Designing a helical minibinder against a viral tail protein

How can a pair of helices grip a surface where greasy and charged side chains lie close together? The binder has to cover hydrocarbon while leaving polar groups a partner or access to water. That was the problem posed by this site, a set of strands and loops on a tail protein from a viral metagenome. Every structure and every effect on binding described here was computed, and none was measured.

The target sequence was: MGTVYRYKPSSVVAVAGFWSGNTLKVLGDLCQQIYVKAATSTTVFDVSIIDPDTISIRKFTNITGVMNDLTPFPMSGINTIEIDNATVVDETFTVLVCVLER

The starting binder was: NSNFSKKGMKRMIYEMFQKMFELLQQIKQYYQAQLAKAAKKGNKKEKQENKEKIRKVNKMIQKAQEAMDEAMEEVEQMM

On the binder's first helix, K28 hydrogen-bonded to the backbone of target S20, and L35 lay against target A16 and F18. From the second helix, K51, I54 and R55 also surrounded F18, with K51 forming a salt bridge to target D84 and R55 to target E82 and D84. Farther along, binder N58, K59, Q62 and Q65 met target S20, N22, P52, T54 and I78. All substitutions were made in the binder, each time in the best design so far.

We begin with L35R/K51S/I61Q, which appeared strongly unfavorable to predicted binding. No reliable complex emerged, so there were no new contacts to inspect. Arginine put a charge where leucine had covered target A16 and F18, and serine was probably too short to replace the lysine's reach to target D84. Position 61 had only grazed target N22.

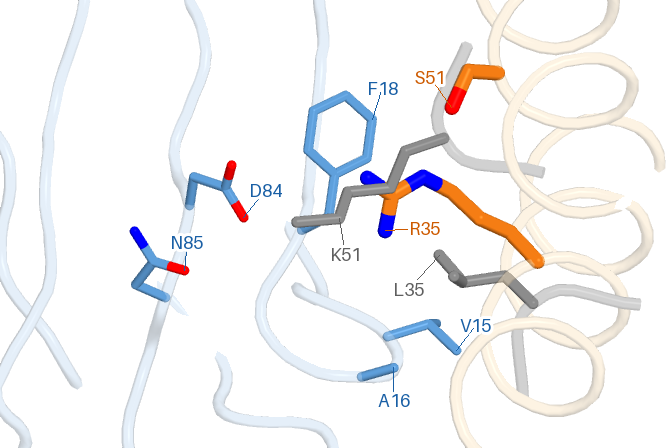
L35R and K51S near target A16, F18 and D84, with old side chains in gray, new ones in orange and target residues in blue. Here and below, any dashes link polar atoms that lie close in one sampled model; a bond that most other predictions lack is treated as absent in the text.

Swapping in L35V/R55K/I61L/D69E was expected to leave a far weaker binder, again without a dependable pose. These substitutions look conservative, but valine has less reach than leucine, and lysine lacks the broad guanidinium group with which R55 engaged target E82 and D84. Either might have mattered, as might the changes at the marginal positions 61 and 69.

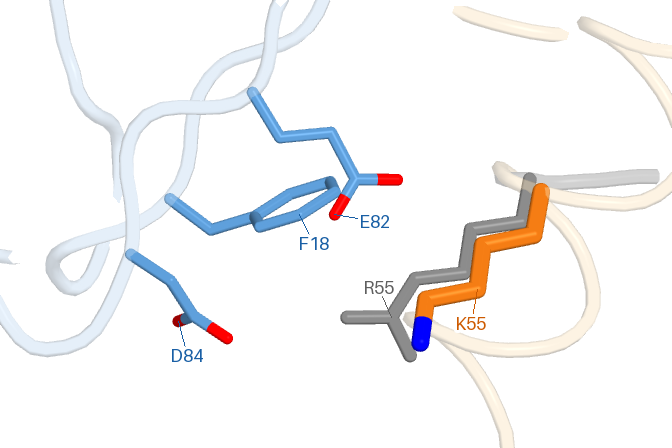
R55K beside target F18, E82 and D84.

Against the best design so far, R55H/Q65L lost heavily on predicted affinity and could not be placed with confidence. Histidine is shorter than arginine and mostly neutral, a poor substitute opposite carboxylates. That seems the likelier cause, although leucine also replaced the glutamine resting on target I78.

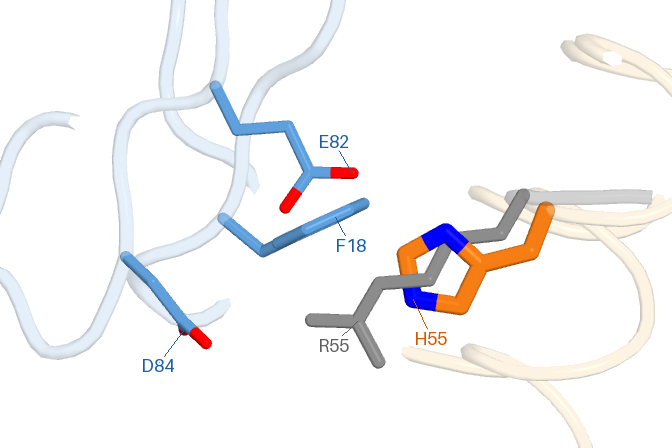
R55H with target F18, E82 and D84.

The pair I54F/E66D seemed very damaging to modelled binding, and its pose was uncertain. Binder I54 had sat against target F18, where a rigid phenyl ring may have been hard to accommodate. E66 had only brushed target I78, though aspartate is also less comfortable in a helix.

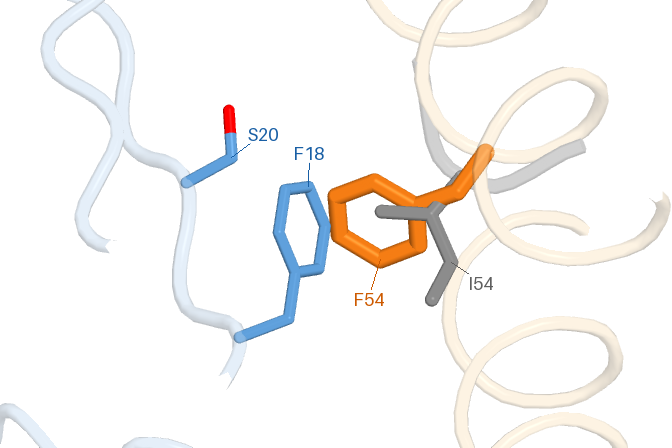
I54F next to target F18 and S20.

Introducing A36K/R55K was predicted to give a weaker binder. K55 still lay against target F18, but the salt bridges from this position to target E82 and D84 were gone. New contacts, including a salt bridge from binder K36 to target D90, evidently did not compensate. Positive charge alone therefore seemed insufficient at position 55, where arginine's length and shape may count.

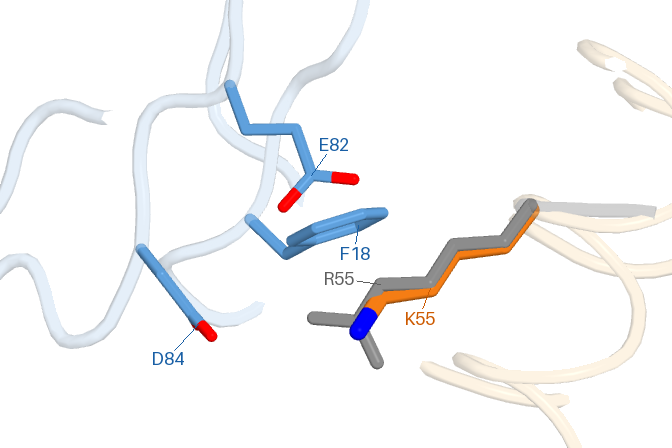
R55K alongside target F18, E82 and D84.

The A36G/R55S/Q65F/E66N variant fell far behind on computed affinity, with no credible binding arrangement. Serine offered neither the charge nor the length of R55. Glycine could also have loosened the first helix, and phenylalanine added bulk near target I78, so the blame cannot be pinned on one substitution.

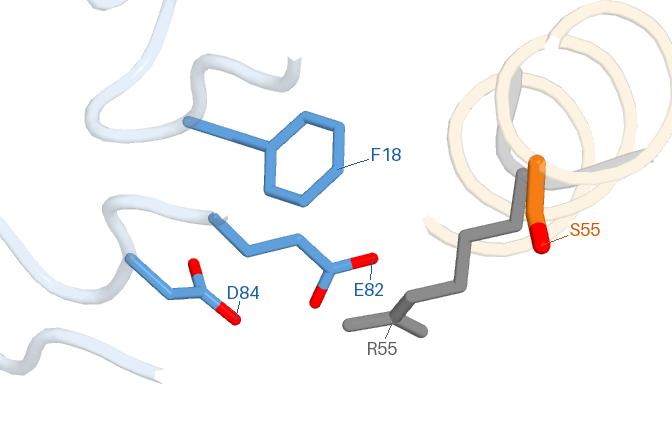
R55S and target F18, E82 and D84.

It seemed that M16I/Q25E/K45A was of little consequence for predicted binding. None of these binder positions held a steady contact with the target before or after, which fits the tie. The starting design remained the best so far.

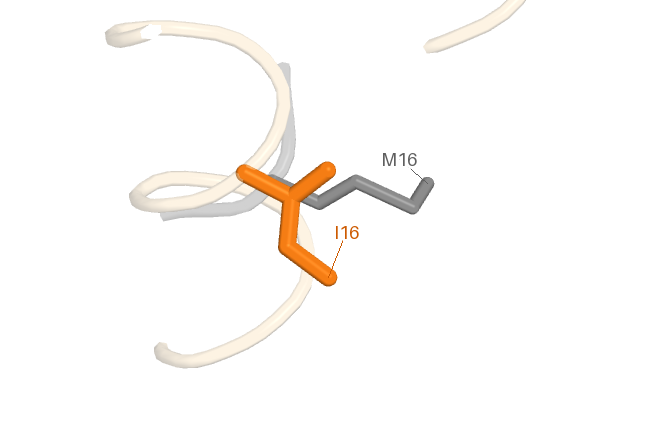
M16I, with no target residue close enough to be drawn.

Swapping in S2N/K59Q/Q62I was expected to make a stronger binder. Binder K59 and Q62 had both hydrogen-bonded to the backbone of target P52, and K59 also to target T54. Those bonds disappeared, leaving Q59 resting on T54 and I62 on target I78, while loop position 2 stayed out of contact. Perhaps nonpolar packing was worth more here than hydrogen bonds that compete with water. All three substitutions were carried forward.

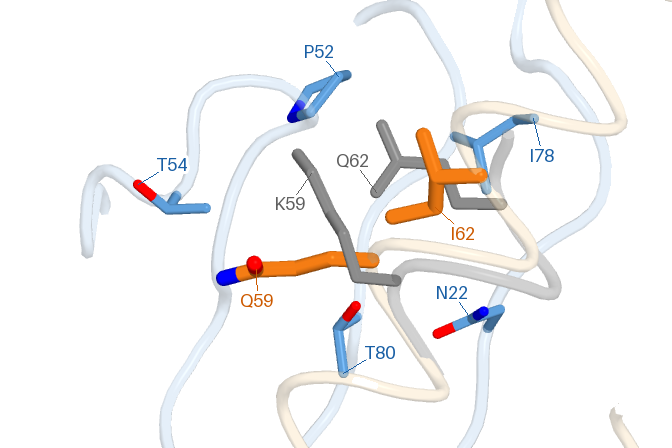
K59Q and Q62I near target P52, T54 and I78.

Against this new best design, K51E/I61V/Q65T/E66I lost badly on predicted affinity and produced no trustworthy pose. Glutamate put a negative charge where lysine had paired with target D84, inviting repulsion. The other three substitutions all introduced beta-branched side chains, which may have strained the second helix.

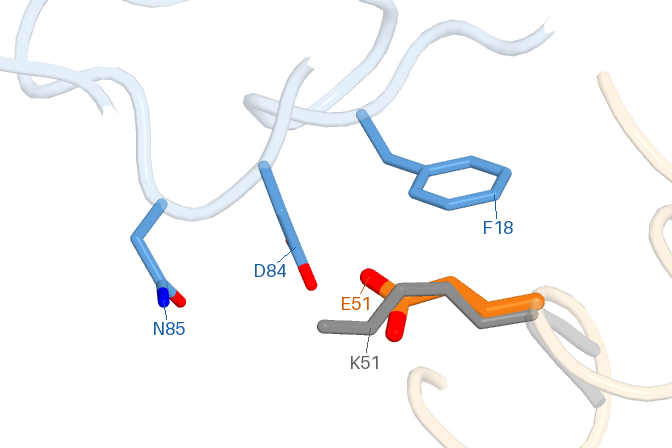
K51E beside target F18, D84 and N85.

K6A/E66N appeared to make essentially no difference to modelled binding and was not kept. Binder position 6 had no steady contact either way. N66 exchanged a glancing touch on target P52 for a hydrogen bond to target K25, a reminder that an added bond need not bring a gain.

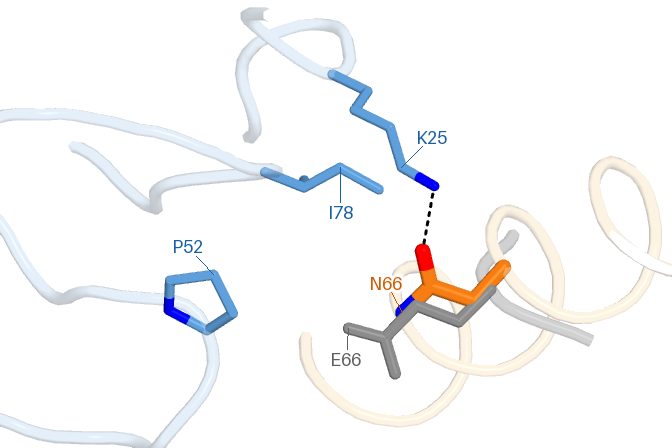
E66N with target K25, P52 and I78.

With L35A/K51R/N58M/I62S, the binder was predicted to be weaker. R51 preserved the contacts with target F18 and D84. M58 lay across target S20, G21 and N22 and kept the backbone hydrogen bond to N22, but lost the bond to S20. Meanwhile A35 no longer reached target F18, and S62 only skimmed target I78. Shrinking these hydrophobic side chains plausibly left too much surface uncovered.

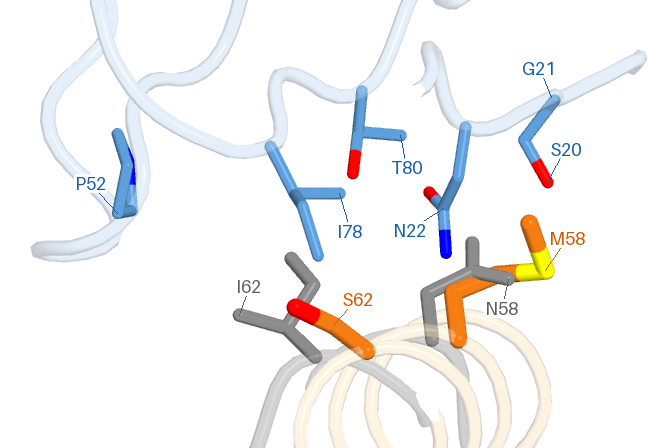
N58M and I62S near target S20, G21, N22 and I78.

The A36M/K51Y variant trailed far behind on computed affinity, and its placement was unreliable. Tyrosine might seem a good neighbor for target F18, but it could not replace the lysine's salt bridge to target D84. Methionine also added bulk where alanine had just reached target V15.

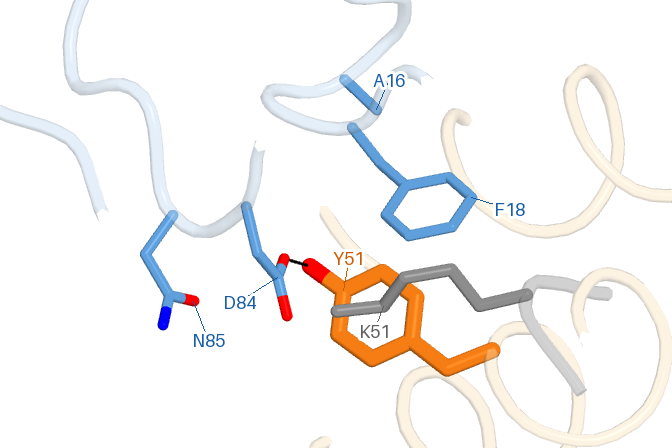
K51Y near target A16, F18 and D84.

It appeared that I54E/Q59K/Q65N/E66R was highly unfavorable to predicted binding. Yet binder E54 still touched target F18 and gained a hydrogen bond to target S20, while R66 bonded to the backbone of target P52 and formed a salt bridge with target D53. K59 and N65 kept their positions' packing partners. Binder N58, however, lost its hold on target N22 and met target T80 instead. That shift, or the cost of a carboxylate against an aromatic ring, may have outweighed the new bonds.

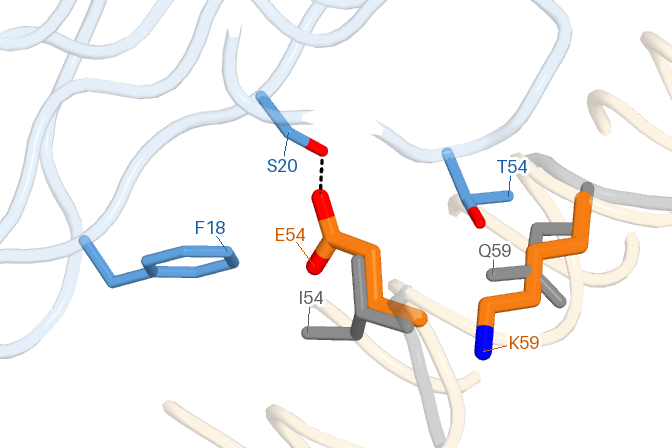
I54E and Q59K with target F18, S20 and T54.

Swapping in K6A/Q32V was expected to strengthen binding. Glutamine at binder position 32 had scarcely reached target V15, whereas valine packed against it, hydrocarbon on hydrocarbon. K6A made no steady contact and had already appeared in a neutral variant, so Q32V was the likely source of the gain. Both were carried forward.

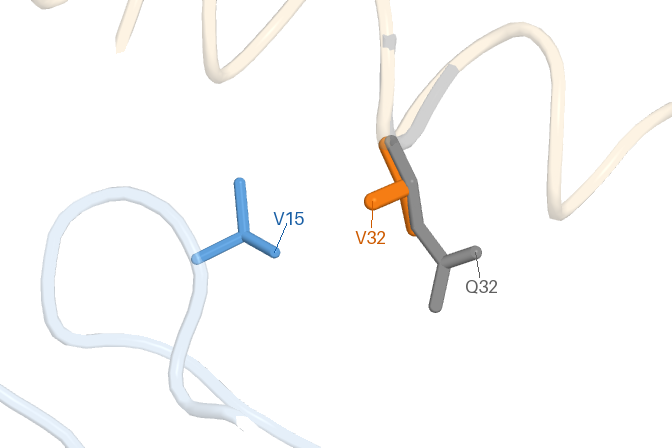
Q32V next to target V15.

Against that design, V32S/K47R lost on predicted affinity. Serine made only slight contact with target V15, and binder position 47 traded packing on target A16 for a hydrogen bond to its backbone. Although the two effects were not separated, the result again suggested that V15 preferred a nonpolar partner.

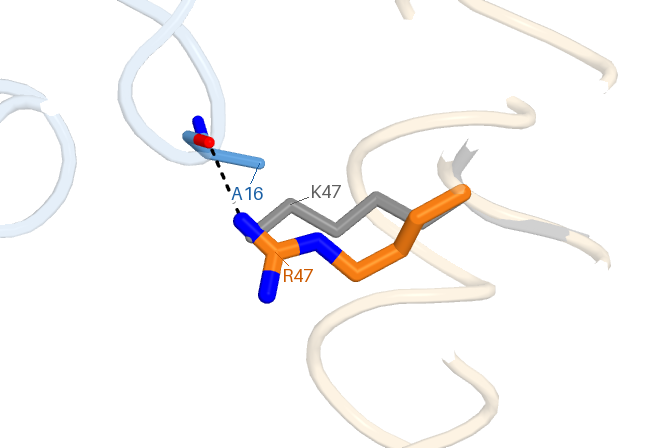
K47R beside target A16.

K51E/I54K/Q59N seemed severely detrimental to modelled binding, leaving no convincing complex. Once more glutamate replaced the partner of target D84. In addition, lysine brought a charge to the position that had covered target F18, and asparagine shortened the side chain resting on target T54.

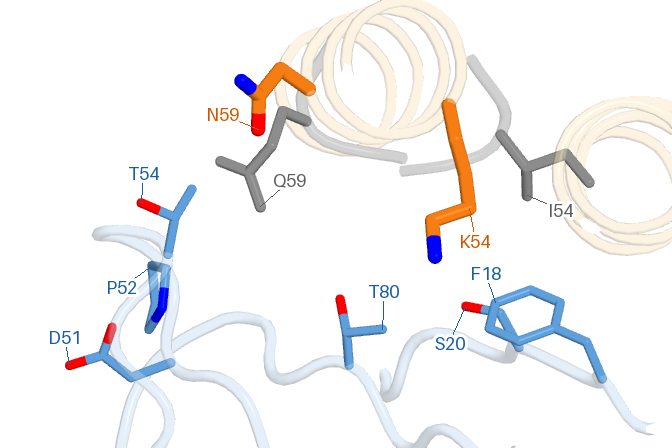
I54K and Q59N near target F18, S20 and T54.

Introducing M16V/F21L/A39G/I61M was predicted to yield a stronger binder, and all four substitutions were kept. Binder positions 16 and 21 had no steady target contact, while 39 and 61 merely grazed target A16 and N22, respectively, both before and after. The contacts at these positions did not explain the gain.

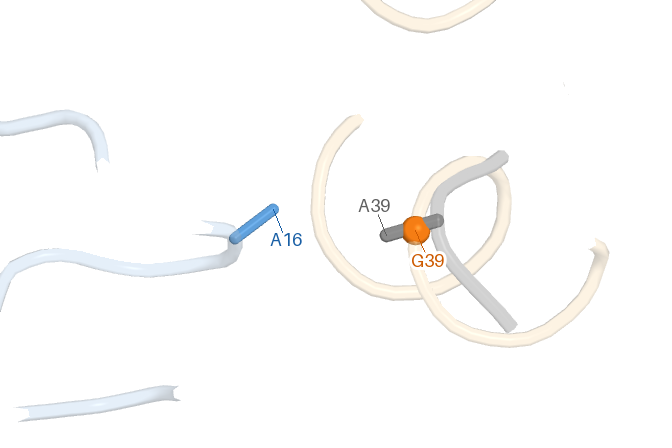
A39G near target A16.

That variant was the best overall, far ahead of the start in predicted binding and with a confidently modelled interface. It carried S2N/K6A/M16V/F21L/Q32V/A39G/K59Q/I61M/Q62I. In its complex, binder I62 also packed against target N22, binder D69 formed a salt bridge with target K25, and binder R55 kept its salt bridges but no longer rested on target F18.

The final sequence was: NNNFSAKGMKRMIYEVFQKMLELLQQIKQYYVAQLAKAGKKGNKKEKQENKEKIRKVNQMMIKAQEAMDEAMEEVEQMM

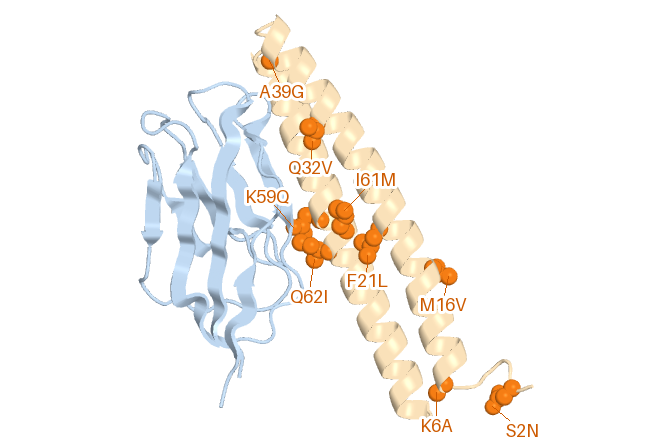
The final complex, with the target in pale blue, the binder in pale orange and side chains that differ from the start as orange spheres.

So what does this target want? The predictions favored aliphatic side chains over its hydrophobic patches: binder V32 on target V15, L35 on target A16 and F18, I54 on F18, and I62 on target I78. Beside them, they favored long, positively charged side chains facing target E82 and D84, with arginine at binder position 55 and lysine at 51, where arginine could make the same contacts. Binder K28 and N58 supplied hydrogen bonds around target S20 and N22, and glutamines at 59 and 65 rested on target T54 and I78.

Most substitutions came in groups, so the cautions are inferences. The predictions argued against replacing R55, even with lysine, against a neutral or acidic residue at 51, against a charge or an aromatic ring at 54, and against shrinking the hydrophobic side chains at 32, 35 and 62. Above all, they favored keeping the nonpolar cover and the central salt bridges over trading them for extra polar bonds at the rim.